# Recognition of a SLAP domain-containing protein by an antibody Fv

The target is a SLAP domain-containing protein from Lactobacillus delbrueckii: MLKKVLQAGYNSFISASNVDGTTRTLKKNAYVYKKSKGKAVRYKNSVLKQNSQQQTYGSAVSIKGKKYYIIGVGKYIAKSDFK

The starting Fv, numbered sequentially along each chain, is: VH: EVQLQESGPSLVKPSQTLSLTCSVTGDSIRLNDWSWIRKFPGNKLEYMGYIDFQGKTGYHPSLKSRISITRDTSKNQYYLQLNSVTTEDTATYYCASLTGDVWGAGTTVTVSS VL: DIVLTQSPATLSVTPGDSVSLSCRASQSVGYELHWYQQKSHESPRLLIKYADELLSGIPSRFSGSGSGTDFTLSINSVETEDFGMYFCQQVYGPIYTFGGGTKLEIK

All structures here, and the effects of each sequence change, are computed predictions rather than measurements.

## The heavy CDR-H1 loop and its neighbours

In the prediction, heavy G26L seems to make little difference. Neither glycine nor leucine holds a steady contact from this CDR-H1 position, although the pose shifts and light Y50 comes to rest against target K37. The starting design remains the running best.

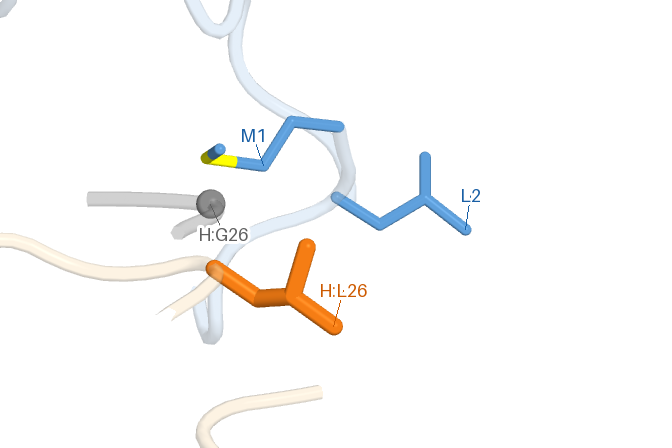
Heavy G26L is shown near target M1 and L2, with the old side chain gray, the new one orange and target residues blue. Throughout, dashed lines are the polar contacts of just the one model drawn; the text follows the consensus of the predictions, so the two can differ.

Heavy R30E + light E32D is a predicted downgrade. Heavy R30 only grazes target V19, whereas light E32, in CDR-L1, forms a salt bridge with target K34. Aspartate keeps the charge but may lack the reach. The variant has no reliable pose, so this remains conjecture.

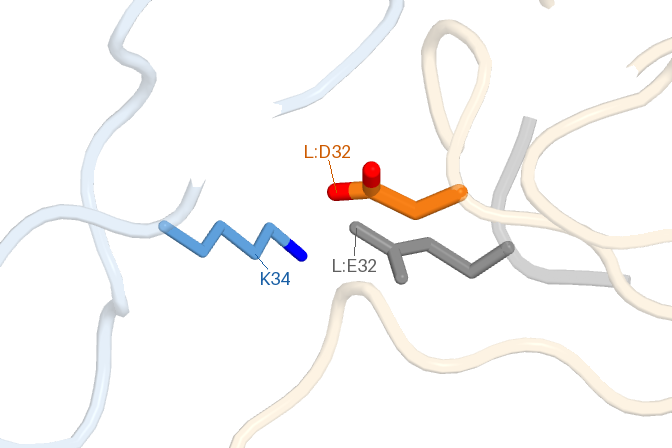
Light E32D is shown with target K34.

Heavy R30L + light Y92Q probably leaves the Fv binding less tightly. Light Y92, in CDR-L3, hydrogen-bonds to target K44 through its backbone, which glutamine could also do in principle. The variant's placement is too uncertain to reveal what is lost.

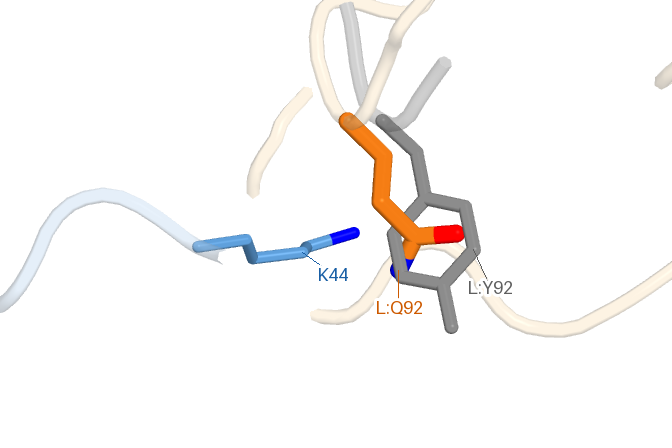
Light Y92Q is shown with target K44, the variant laid onto the earlier pose.

Judged against the running best, heavy R30W + heavy Q54F lowers predicted binding. Bulky aromatics replace polar side chains that merely brush target V19 and L48, and again no dependable pose emerges. All three losing pairs remove heavy R30, which hints that it matters without isolating it.

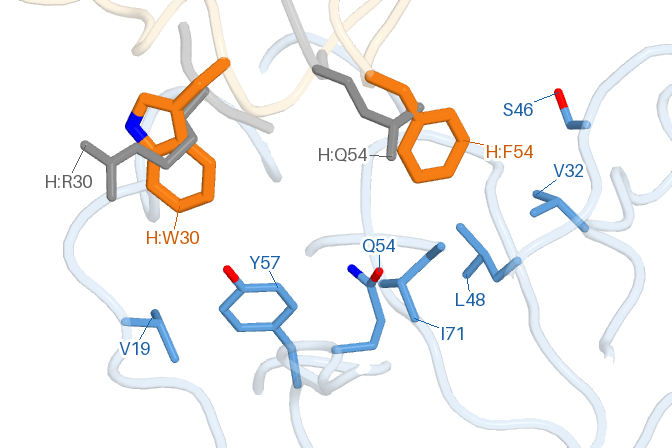
Heavy Q54F and heavy R30W are shown among target V19, V32, S46, L48, Q54, Y57 and I71.

What heavy D33N + light Y31E does is sharply reduce predicted binding. It removes both the charge that pairs heavy D33 with target K75 and the light Y31 ring that lies against target K37. Either could matter, and the model cannot place the variant with confidence.

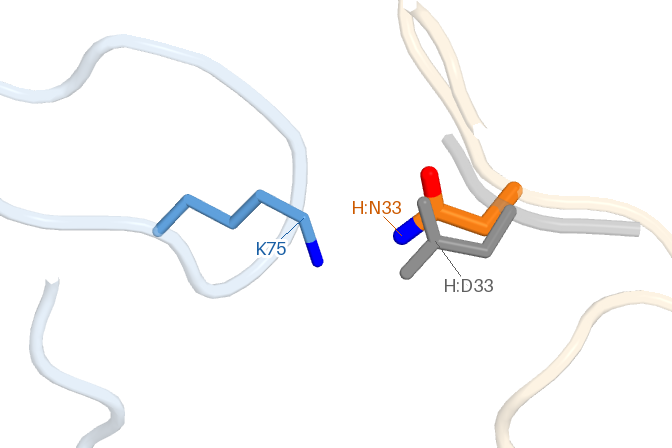
Heavy D33N is shown with target K75, the variant laid onto the earlier pose.

## The heavy chain beside target L48 and K75

Heavy S28P + heavy Q54R seems to help in the model. In CDR-H2, where glutamine hardly reaches target L48, the longer arginine packs against it and hydrogen-bonds to the backbone of target N45. The pose shifts, bringing heavy F53 onto target V32. Position 28 makes no steady contact before or after, but proline may stiffen CDR-H1, so the credit cannot be divided. This variant becomes the running best.

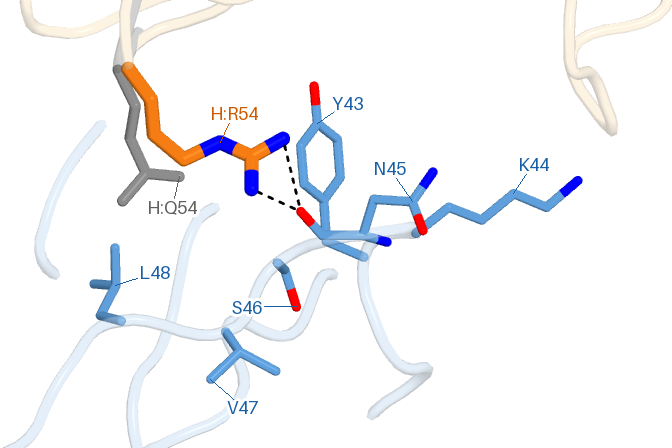
Heavy Q54R is shown beside target Y43 through L48, the old binder laid onto the new pose.

Heavy N32D amounts to a downgrade in predicted binding. Aspartate keeps the asparagine's packing on target V73 and adds a salt bridge with target K75, so the contacts do not explain the loss. Possibly a second acid beside heavy D33 costs more in repulsion and lost hydration than it repays.

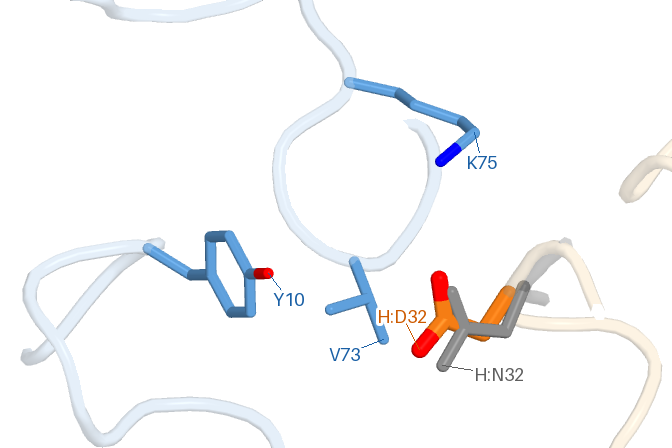
Heavy N32D is shown with target Y10, V73 and K75.

## The loops around target Y43 and K44

Light P94E probably leaves the Fv binding more tightly. Proline in CDR-L3 scarcely meets target K44, while glutamate hydrogen-bonds to it through the backbone. The benefit may therefore come from freeing the main chain as much as from adding charge. As the pose shifts, heavy D52 replaces heavy D33 as hydrogen-bond partner to target Y43, and heavy F53 leaves target V32. The substitution is carried forward.

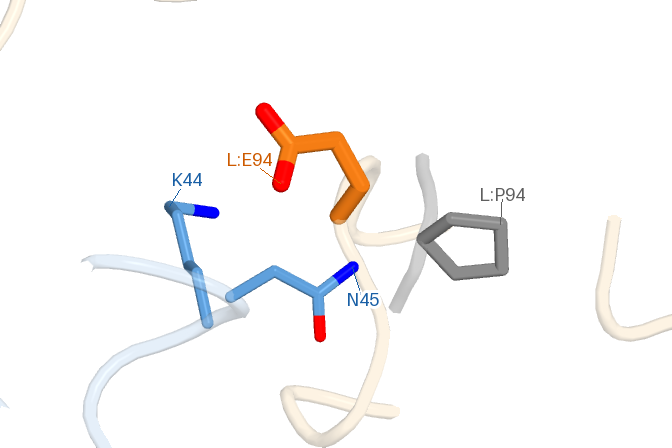
Light P94E is shown with target K44 and N45.

Against the running best, heavy Y50D + light Y96A confers diminished predicted binding. Both tyrosines, in CDR-H2 and CDR-L3, pack on target K44. Aspartate offers a salt bridge instead, and alanine loses contact. The pose moves, breaking the backbone hydrogen bonds from light V91 to target K34 and light E94 to target K44. Charge apparently cannot replace two rings around lysine's long hydrocarbon stem.

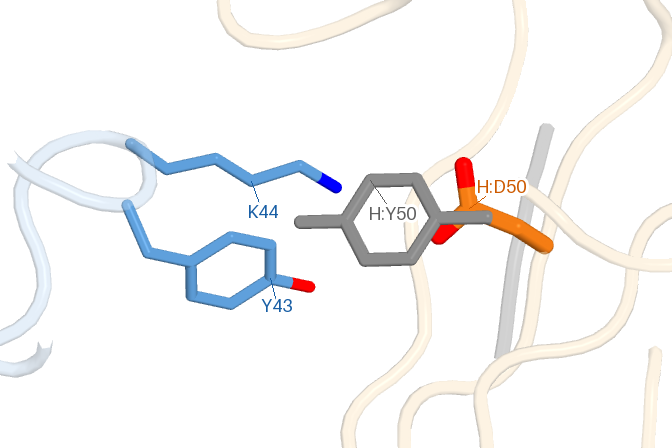
Heavy Y50D is shown with target Y43 and K44.

Heavy Y50W + light Y50N greatly reduces predicted binding. Tryptophan still lies against target K44, but in CDR-L2 asparagine trades the tyrosine's packing on target S36 and K37 for a backbone hydrogen bond to K37. Target Y43 also switches back to heavy D33. The missing light-chain ring is a plausible cause, though tryptophan's bulk may contribute.

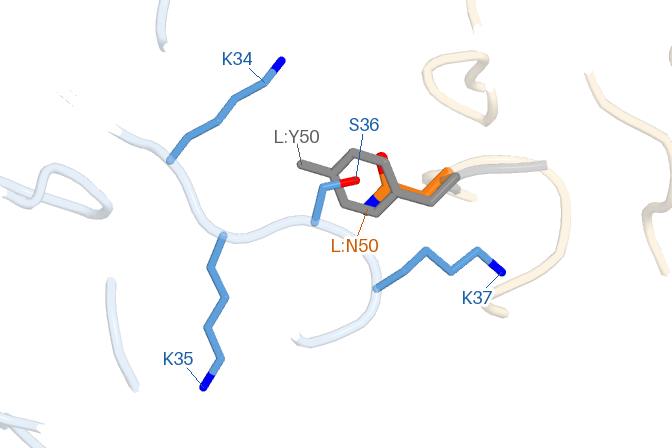
Light Y50N is shown with target K34, K35, S36 and K37.

Heavy I29V + heavy L98E seems to hurt predicted binding. In CDR-H3, leucine only skims target Y43 and K44, whereas glutamate forms a salt bridge with K44. Target Y43 again exchanges heavy D52 for heavy D33. Position 29 has no steady target contact in either form, so any harm from valine would be indirect, perhaps through the support of CDR-H1.

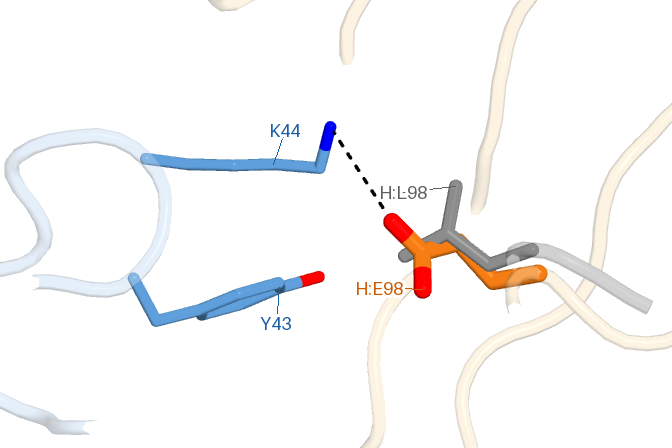
Heavy L98E is shown with target Y43 and K44.

Heavy L98E + heavy D101P is a predicted upgrade. The same salt bridge to target K44 forms, while position 101 makes no steady contact as either residue. Heavy F53 regains target V32 and light E53 pairs with target K37, although heavy D52 loses its hydrogen bond to target Y43. Proline may shape CDR-H3 favorably; the two outcomes with L98E show that its bridge alone guarantees nothing. Both substitutions join the running best.

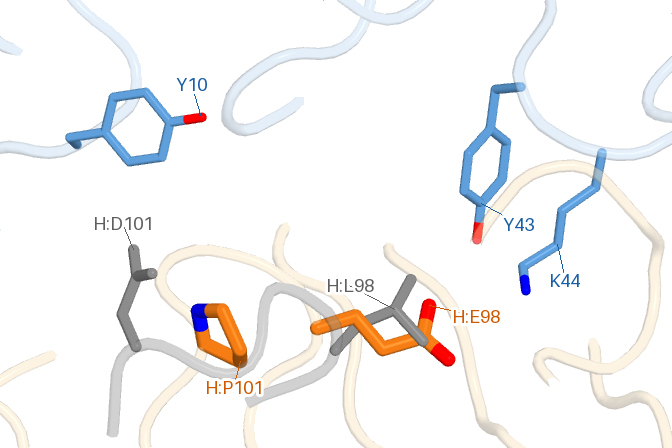
Heavy L98E and heavy D101P are shown with target Y10, Y43 and K44.

Heavy Y50K probably leaves the Fv binding less tightly. Lysine hydrogen-bonds to target Y43 but gives up the ring's packing on target K44. That residue also loses its bonds to heavy E98 and light E94, and light E53 loses its bridge to target K37. A positive charge beside K44 plausibly unsettles the site.

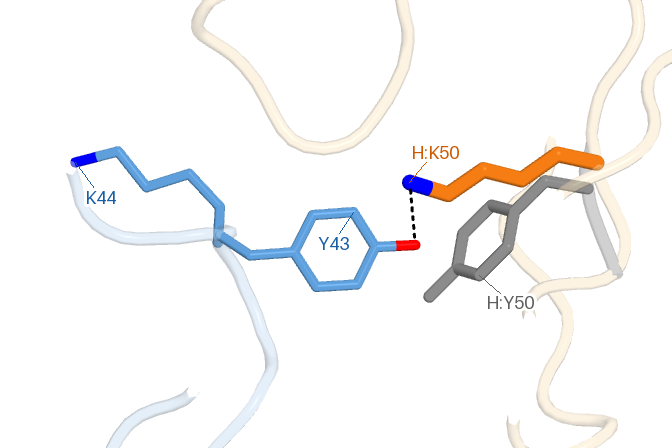
Heavy Y50K is shown with target Y43 and K44.

## The light CDR loops and their heavy-chain partners

Judged against the running best, light D52S leaves predicted binding about the same. In CDR-L2, a hydrogen bond replaces the salt bridge to target K37, and the light E53 bridge disappears too. Charge pairing here seems dispensable, perhaps because it is exposed to water. The running best keeps its aspartate.

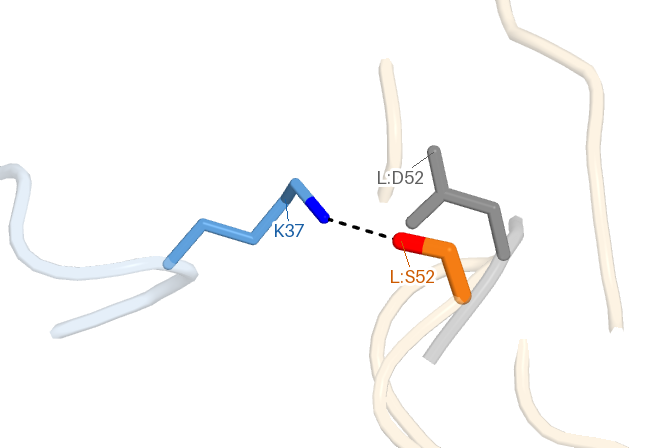
Light D52S is shown with target K37.

Heavy R30Y + light G93A reduces predicted binding. Heavy R30 by now hydrogen-bonds to the backbone of target V19, whereas tyrosine only grazes target Y57. Alanine loses glycine's faint contact with target K44. The pose shifts, parting heavy F53 from target Y43 and light E53 from target K37. Losing either arginine's reach or glycine's flexibility could be responsible.

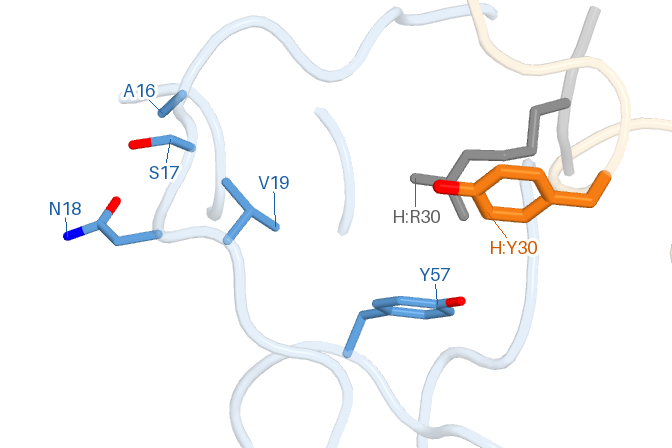
Heavy R30Y is shown with target A16, S17, N18, V19 and Y57.

Heavy E98V + light E32F seems to hurt badly in the model. Valine abandons the salt bridge to target K44. Phenylalanine packs on target K34 but forfeits glutamate's bridge to it and hydrogen bond to target S36. The Fv shifts, picking up target N11 and S12 while losing, among other contacts, heavy Y50 on target K44 and heavy F53 on target I71. Hydrophobic side chains appear to be poor substitutes for this pair of acids.

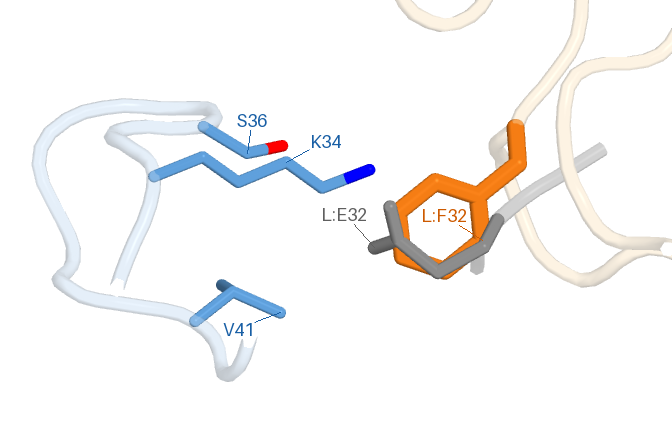
Light E32F is shown with target K34, S36 and V41.

Heavy E98D + light G93S is a predicted downgrade. Aspartate, one methylene shorter, makes no steady contact and apparently cannot reach target K44. Serine, like glycine, hardly engages that lysine, and a new hydrogen bond to it from light Y96 does not compensate. Both variants that replace light G93 lose, so its flexibility may also matter.

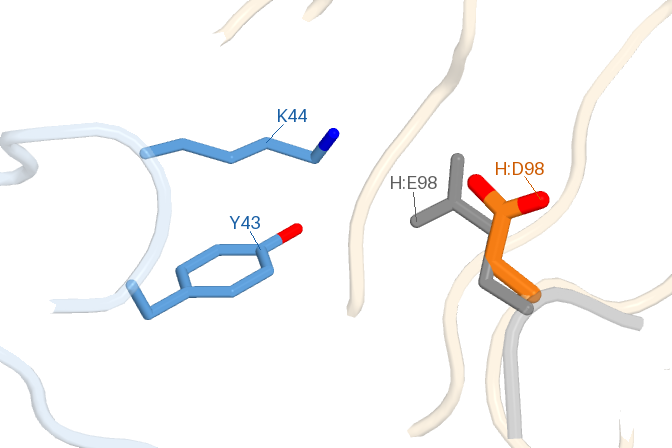
Heavy E98D is shown with target Y43 and K44.

## The interface as a whole

The best design carries heavy S28P + Q54R + L98E + D101P and light P94E. Its predicted binding is far better than the start's, and its modelled interface is moderately confident.

Its sequence is: VH: EVQLQESGPSLVKPSQTLSLTCSVTGDPIRLNDWSWIRKFPGNKLEYMGYIDFRGKTGYHPSLKSRISITRDTSKNQYYLQLNSVTTEDTATYYCASETGPVWGAGTTVTVSS VL: DIVLTQSPATLSVTPGDSVSLSCRASQSVGYELHWYQQKSHESPRLLIKYADELLSGIPSRFSGSGSGTDFTLSINSVETEDFGMYFCQQVYGEIYTFGGGTKLEIK

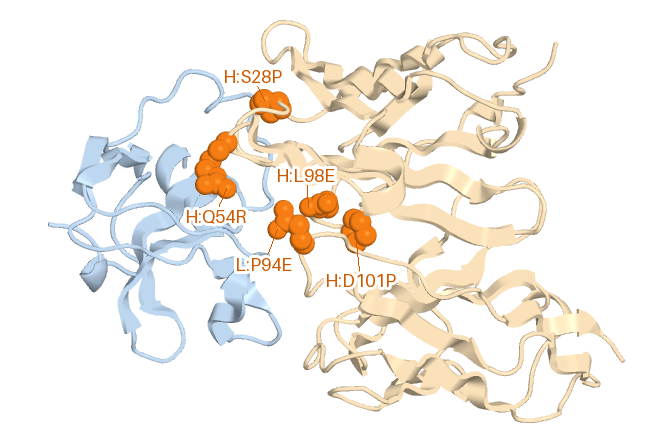
The whole final complex is shown with the target pale blue, the binder pale orange and side chains that differ from the start as orange spheres.

The predictions favor meeting this target's lysines with both aromatic rings and well-placed acids. Target K44 takes tyrosines at heavy 50 and light 96, a full-length glutamate at heavy 98 and the backbone of light E94. Target K34 pairs with light E32, and target K75 with heavy D33. Target K37 lies against light Y31 and Y50, while light 52 accepts either aspartate or serine.

Elsewhere, the modelled complex rests on hydrophobic packing: heavy L31 on target F13 and Y57, and heavy F53 on target V32, Y43 and I71. Long arginines at heavy 30 and 54 reach target V19, S46 and L48, with prolines at heavy 28 and 101 possibly steadying the loops.

The predictions disfavor shortening or removing the glutamates that face lysines, trading the tyrosines for smaller residues, placing a positive charge at heavy 50 and adding an acid at heavy 32. Many of these preferences rest on paired substitutions, and an extra salt bridge is not in itself a sign of better predicted binding.